# Reading a Helical Interface on CheX, One Edit at a Time

The surface covered here is mostly helical, with a few loop residues at its edges. Greasy side chains lie among several acidic ones, so a binder meets both oily patches and negative charge. The target is the chemotaxis protein CheX from Oscillospiraceae, and the binder is a minibinder of 72 residues. The structures and binding effects described here are all computed, not measured, and may be mistaken.

Target sequence: MNTALPKDQLQEVLDRITREVTRESVGIQLAQGESSPGEDLCTVHIGFSQGFHSTLSLRADTAMLTRLTQSFIQEENVIPQDVEDVAKEYFNVLCGQISSALFQATKIASRFTVPAFQQGSFSPEDYQEQFVLSYADENNGSAQLVHFVPVTGEQPETGDTTQTNEEKRR

Starting binder sequence: NEDDDDDDEREEKLRRLARIKAKTVIRMLEQRGITVSMEDLEEIIFRILKEAAKKGKYIQNDILLNQVIQQL

A model of the two together, with the target as the first chain:
């Protein structure tokens, strides 16, 4: 079981928080998207554990992430390192709000890893199924938030989740 | 380092990252009732990131927030 919420409620939370954080953090109004990102795309992903079991991934046209980055730092001239840094920061904020919303709904805390960023698409080696929320910005850039459901009884996503619980949760 | 231009470029990248992190951290501080100028916050974060970079470490935002509060 990957969360205490039914699937429809989980999708509502993910969608609501994604739209809210994107508008609040970068002033971008997301619309329902119909397309996947194109060939020039980037992905940022995070592993959730405990109250929510997921490899949660945001994949988006590089051009859309560039515009998001320009809005976030309020500069037109951005470099690729800025796009990676802002994508990670934005997704970390988004996942924190998702974690908070899930706790409010279930009273079960969840934890998540540091964000990982890459050019191109990402999928975990194994997953049971995936759930996709598709978005477009005002320039018809495409983004997708993907919840990969882990295989039942398997260990957490290995590569990016090896940090485990080193933190001093105080 | 033999090339001052490389050091300046690394420092500029860290200052840009500090500005990015400050936009998140300022909201976390405001939620806790703590007021600080963006300029002061950026400088504090820059120093923290510079030390972390020497050790090759990524700092999670909750740890960064705690270190910022210790220096306010």
């Amino acid at each position: 079981m990957n969360t205490a919420l039914p699937k429809d409620q989980l999708q509502e939370v993910l969608d609501r928080i994604t739209r809210e954080v994107t508008r609040e953090s970068v002033g971008i109004q997301l619309a329902q998207g119909e397309s996947s990102p194109g060939e020039d795309l980037c992905t940022v992903h995070i592993g959730f554990s405990q109250g929510f079991h997921s490899t949660l991934s945001l994949r988006a046209d590089t051009a859309m992430l560039t515009r998001l980055t320009q809005s976030f730092i309020q500069e037109e001239n951005v470099i690729p390192q800025d796009v990676e840094d802002v994508a990670k920061e934005y997704f970390n904020v988004l996942c924190g709000q998702i974690s908070s919303a899930l706790f409010q709904a279930t009273k079960i805390a969840s934890r998540f890893t540091v964000p990982a960023f890459q050019q191109g698409s990402f999928s975990p080696e194994d997953y049971q199924e995936q759930f996709v929320l598709s978005y477009a910005d005002e320039n018809n850039g495409s983004a997708q938030l993907v919840h990969f459901v882990p295989v039942t009884g398997e260990q957490p996503e290995t590569g990016d989740t090896t940090q485990t619980n080193e933190e001093k949760r105080r | 380092n033999e090339d001052d231009d490389d050091d300046d470029e690394r420092e500029e990248k860290l200052r840009r990252l500090a500005r990015i992190k400050a936009k998140t951290v300022i909201r976390m501080l405001e939620q806790r009732g703590i007021t600080v100028s963006m300029e002061d916050l950026e400088e504090i974060i820059f120093r923290i990131l510079k030390e972390a970079a020497k050790k090759g470490k990524y700092i999670q935002n909750d740890i960064l927030l705690n270190q910022v509060i210790q220096q306010l």

On the target, Phe72, Ile73, Val86 and Val93 supply greasy surface, while Glu75, Asp82, Asp85 and Glu89 supply negative charge. Val114 and Pro115 lie in a loop. The binder meets them mainly through its first helix. There, Ile20 sits amid the target's helical residues, and Arg16, Arg19 and Lys21 pair with its acids. Binder residues Tyr58 and Gln60, in a loop, rest against the target's Val114, and Asn61, in the third helix, hydrogen-bonds to its Glu89.

## 1. Arg16 to glutamine, Arg27 to methionine

The first round put glutamine in place of Arg16 and methionine in place of Arg27, both in the binder's first helix. Arg16 formed salt bridges with the target's Glu75 and Asp82 and a hydrogen bond to the backbone of its Asn77. Arg27 made only slight contact with the target's Ser25 and Val93.

The pair was predicted to be strongly damaging, so the starting design remained the best design so far. The model offered no dependable placement for the new side chains. Glutamine is uncharged and cannot replace Arg16's salt bridges, which may explain part of the loss, but the two edits were not separated.

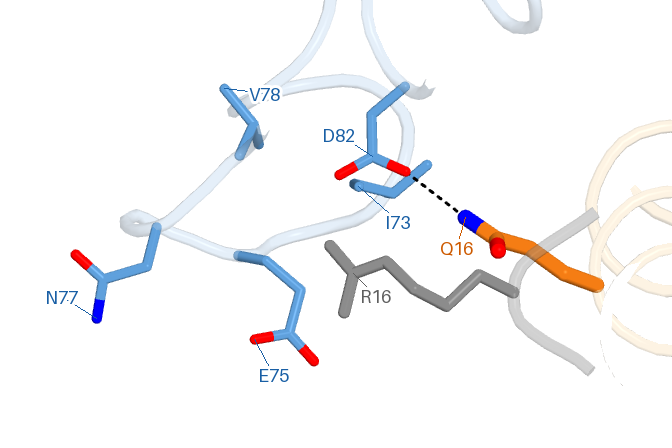
Glutamine in place of Arg16, with the old side chain in gray, the new one in orange and the target's Ile73, Glu75, Asn77, Val78 and Asp82 in blue. Dashes in these pictures mark polar contacts in a single prediction; the discussion ignores those that don't recur across predictions.

## 2. Arg16 to leucine, Ile20 to valine

This round placed leucine at Arg16 and valine at Ile20, one helical turn apart. Arg16 held the salt bridges just described. Ile20 was packed against the target's Phe72, Ile73, Asp85, Val86 and Glu89.

Predicted binding was far weaker, and neither edit was kept. With no trustworthy pose, the new contacts are unknown. Leucine lacks the charge to pair with the target's acids, a likely contributor, though this round alone cannot divide the blame.

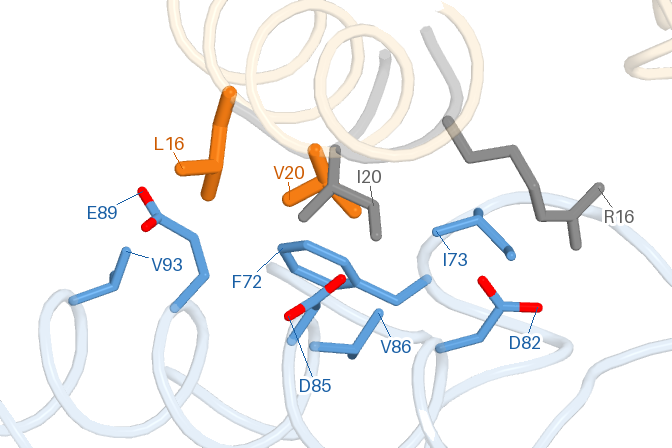
Leucine in place of Arg16 and valine in place of Ile20, near the target's Phe72, Ile73, Asp82, Asp85, Val86, Glu89 and Val93.

## 3. Asn61 to tyrosine

Here tyrosine took the place of Asn61, the third-helix residue that hydrogen-bonded to the target's Glu89.

The modelled interface deteriorated badly, and asparagine stayed. Tyrosine could not be positioned with confidence. It is much larger than asparagine, so crowding is a plausible cause.

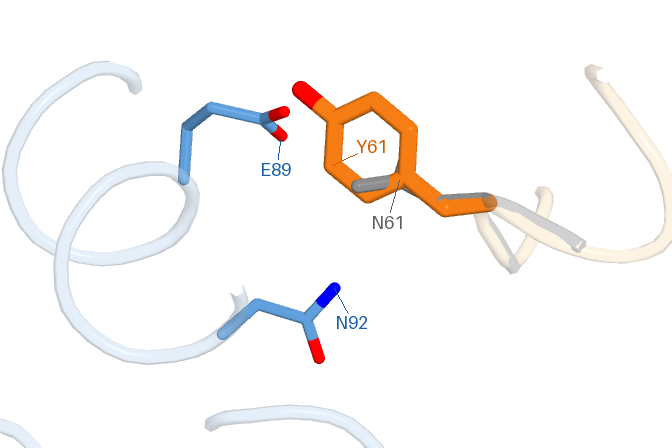
Tyrosine in place of Asn61, laid onto the earlier design's pose, beside the target's Glu89 and Asn92.

## 4. Lys21 to glutamate

Glutamate replaced Lys21 in the first helix. The lysine both lay against the target's Glu89 and formed a salt bridge with it.

The predicted effect was strongly negative, and the best design so far kept its lysine. No reliable pose emerged for the variant. The edit reverses the charge opposite an acidic residue, so repulsion in place of attraction probably contributed.

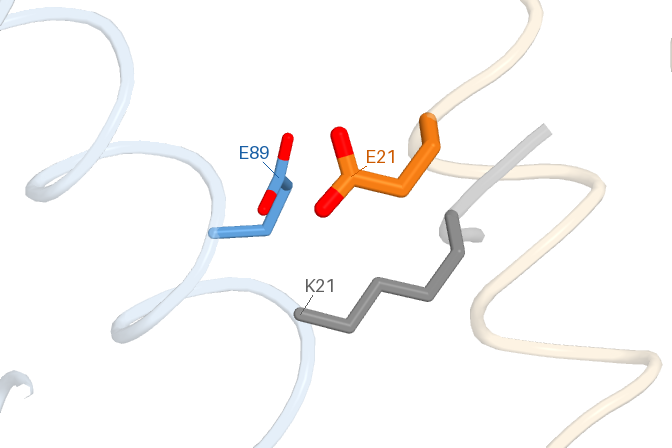
Glutamate in place of Lys21, near the target's Glu89.

## 5. Lys21 to tyrosine

The same position was then given tyrosine, an aromatic residue without lysine's positive charge. As before, the residue being replaced packed against the target's Glu89 and paired with its charge.

This too was predicted to be highly deleterious, and lysine was retained. The new side chain's position was uncertain. Tyrosine offers bulk but no salt bridge, which suggests that bulk alone does not make up for the missing charge.

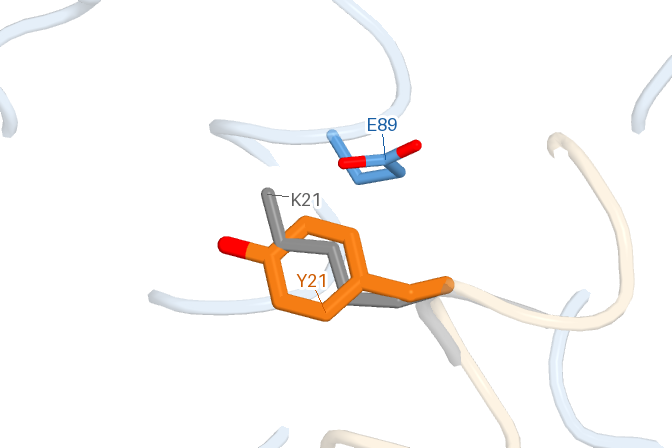
Tyrosine in place of Lys21, laid onto the earlier design's pose, near the target's Glu89.

## 6. Gln31 to methionine

This round set methionine in place of Gln31, further along the first helix. The glutamine had no lasting contact with the target.

The edit was predicted to be neutral, and the best design so far was left unchanged. Methionine found no stable target contact either, although the binder's modelled pose moved somewhat. A position away from the interface would be expected to have little direct influence.

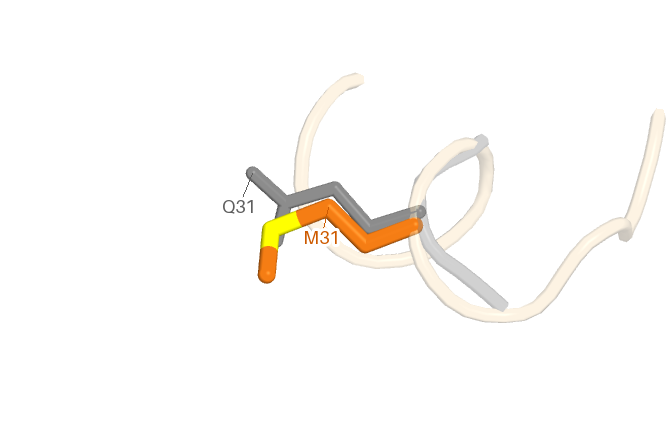
Methionine in place of Gln31, with the old binder laid onto the new pose and no target residue close enough to be drawn.

## 7. Ile20 to asparagine

Asparagine was tried in place of Ile20, whose greasy side chain touched the target's Phe72, Ile73, Asp85, Val86 and Glu89.

Predicted binding became much weaker, so isoleucine remained. The model did not settle on a credible arrangement. Asparagine is polar and a poor match for the greasy part of this surface, the likeliest reason for the loss.

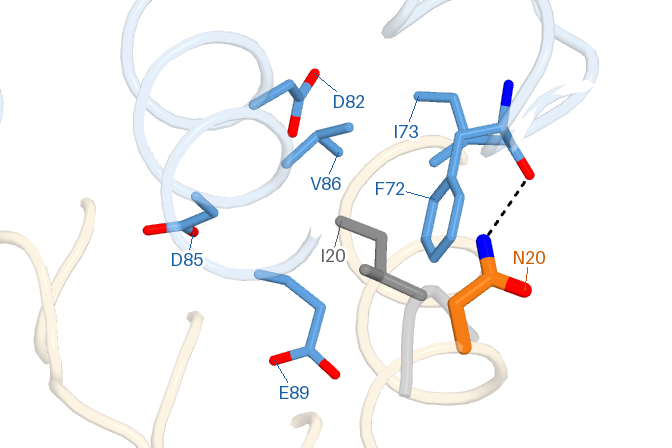
Asparagine in place of Ile20, among the target's Phe72, Ile73, Asp82, Asp85, Val86 and Glu89.

## 8. Arg16 to phenylalanine, Thr24 to valine

Two first-helix edits came together: phenylalanine at Arg16 and valine at Thr24. Arg16 carried the salt bridges to the target's Glu75 and Asp82. Thr24 hydrogen-bonded to the target's Glu89 and packed against both that residue and Val93.

The combination was predicted to be severely damaging and was dropped. Neither new side chain had a dependable placement. Together the edits remove a positive charge and a hydrogen-bonding group facing acidic residues, which fits the result without showing which mattered more.

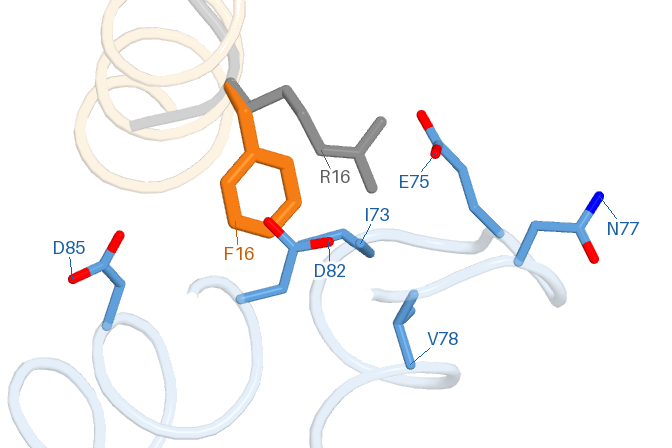
Phenylalanine in place of Arg16, laid onto the earlier design's pose, near the target's Ile73, Glu75, Asn77, Val78, Asp82 and Asp85.

## 9. Arg19 to histidine, Asn61 to arginine

Histidine replaced Arg19, which had a salt bridge with the target's Glu75, while arginine replaced Asn61, the partner of the target's Glu89.

The modelled interface was plainly worse, and both original residues stayed. His19 kept no steady hold on the target, and Arg61 lay against the target's Val93 instead of bonding to Glu89. Losing Arg19's salt bridge may have hurt, but the edits were tested only as a pair.

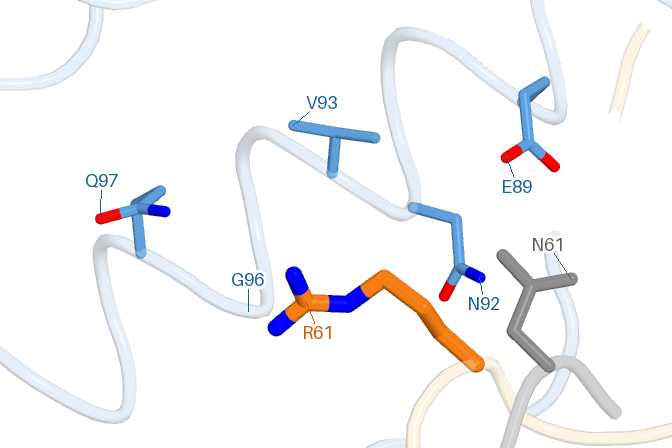
Arginine in place of Asn61, near the target's Glu89, Asn92, Val93, Gly96 and Gln97.

## 10. Leu17 to tryptophan, Gln60 to asparagine

Tryptophan went in for Leu17, which packed against the target's Asp85, and asparagine for Gln60, which touched the target's Val114 from a loop.

Predicted binding was weaker, and the pair was not carried forward. How the new residues would sit is unclear. Tryptophan is far bulkier than leucine and asparagine is shorter than glutamine, so either fit could have suffered.

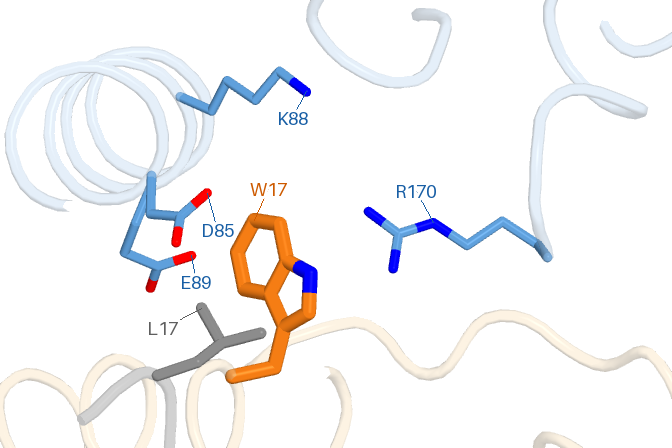
Tryptophan in place of Leu17, near the target's Asp85, Lys88, Glu89 and Arg170.

## 11. Ile20 to aspartate

Position 20 now received aspartate. The isoleucine it replaced still had its broad packing against the target's Phe72, Ile73, Asp85, Val86 and Glu89.

The edit was predicted to be profoundly deleterious, leaving isoleucine in place. Again no firm pose was found. Aspartate brings a negative charge towards the target's Asp85 and Glu89 and gives up a greasy side chain, and both changes look unfavorable here.

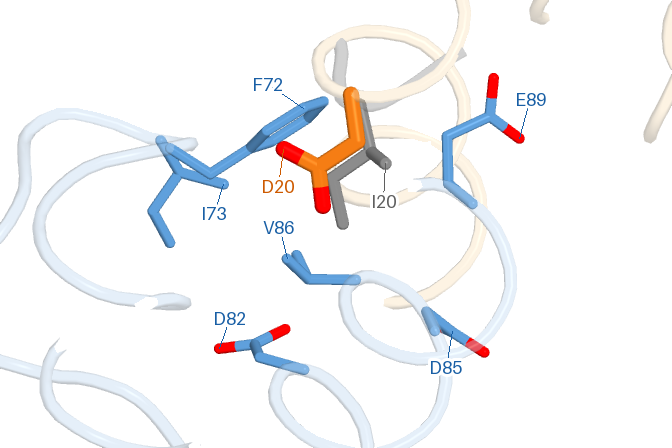
Aspartate in place of Ile20, laid onto the earlier design's pose, among the target's Phe72, Ile73, Asp82, Asp85, Val86 and Glu89.

## 12. Ile20 to valine

Valine was next placed at Ile20 on its own, a trim of one carbon from a side chain that touched five target residues.

This edit was predicted to be beneficial, and the valine design became the best design so far. Val20 kept the target's Asp85, Val86 and Glu89 but gave up Phe72 and Ile73. The pose shifted, and the binder's Lys13 gained packing against the target's Gln81 and a hydrogen bond to it from its own backbone. A smaller greasy residue may have allowed this resettling. The result also suggests that leucine at position 16, not valine here, did the harm in round 2.

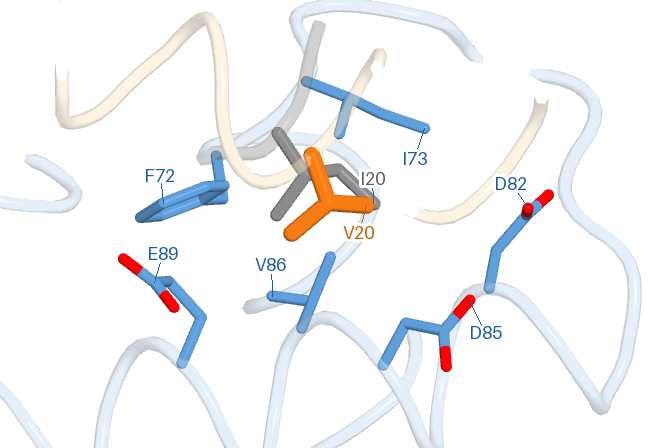
Valine in place of Ile20, near the target's Phe72, Ile73, Asp82, Asp85, Val86 and Glu89.

## 13. Arg16 to glutamine

With Val20 in place, glutamine was tried alone at Arg16. In the shifted pose, the arginine packed against the target's Ile79 and formed a salt bridge with its Asp82.

The predicted effect was heavily negative, and Arg16 was kept. Glutamine's placement could not be trusted. The simplest inference is that this site needs the positive charge that glutamine lacks.

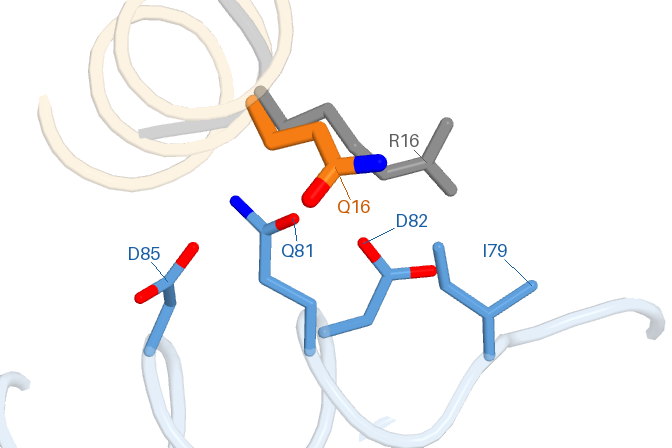
Glutamine in place of Arg16, laid onto the earlier design's pose, near the target's Ile79, Gln81, Asp82 and Asp85.

## 14. Lys21 to methionine

Methionine replaced Lys21, which still packed against the target's Glu89 and formed a salt bridge with it.

The modelled interface declined sharply, so lysine stayed. The variant gave no convincing pose. Methionine is long and flexible like lysine but uncharged, which points to charge as the missing feature.

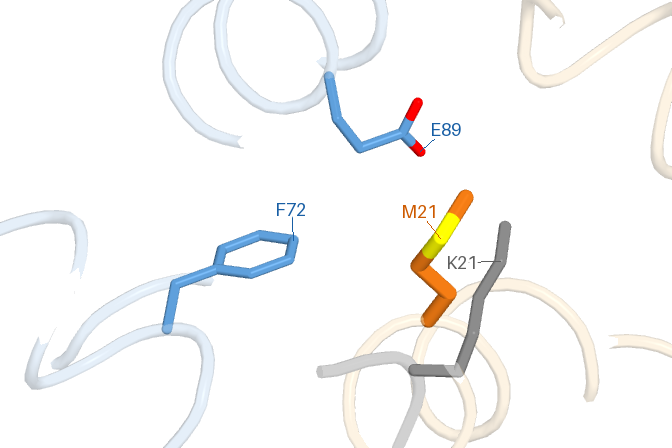
Methionine in place of Lys21, near the target's Phe72 and Glu89.

## 15. Lys23 to glutamine, Asn61 to aspartate

This round paired glutamine at Lys23, which packed against the target's Phe72 and Ile73, with aspartate at Asn61, which hydrogen-bonded to the target's Glu89.

Together they were predicted to be advantageous, and both were carried into the best design so far. Gln23 stayed against Phe72 and Ile73. Asp61, however, put a negative charge close to the target's Glu89, and Lys21 lost its packing there while keeping its salt bridge. These contacts do not explain the gain, nor can it be assigned to either edit.

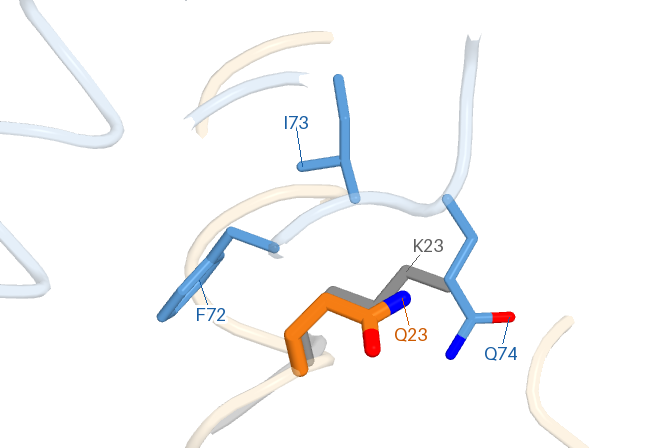
Glutamine in place of Lys23, near the target's Phe72, Ile73 and Gln74.

## The final design

The best design overall is the one from round 15. It carries valine at 20, glutamine at 23 and aspartate at 61, and its predicted binding is far stronger than that of the starting design.

Final binder sequence: NEDDDDDDEREEKLRRLARVKAQTVIRMLEQRGITVSMEDLEEIIFRILKEAAKKGKYIQDDILLNQVIQQL

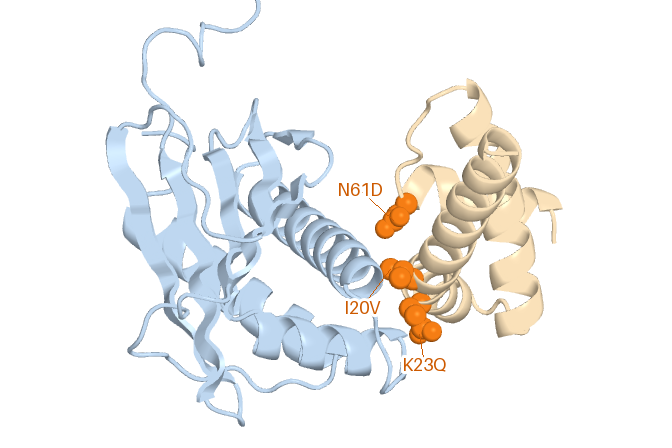
The whole final complex, with the target in pale blue, the binder in pale orange and the side chains that differ from the start as orange spheres.

## What this target wants from a binder

The predictions favor a first helix that combines positive charge with a compact greasy contact. At position 16 they favor arginine, facing the target's Asp82: glutamine alone was damaging, and leucine and phenylalanine failed in combinations. At position 21 they favor lysine, paired with the target's Glu89, since glutamate, tyrosine and methionine all did badly.

Position 20 is best served by a modest greasy side chain against the target's Asp85, Val86 and Glu89. Valine was preferred to isoleucine, while asparagine and aspartate are to be avoided. Leu17 and Thr24 also touch this helical surface, but their replacements were tested only in pairs, so their individual needs remain open.

At position 61, the predictions warn against tyrosine. Arginine did poorly alongside another edit, and aspartate did well alongside glutamine at 23, so a small side chain seems the safer choice, though its charge near Glu89 remains a puzzle. Position 31, away from the target, tolerated methionine and appears to matter little.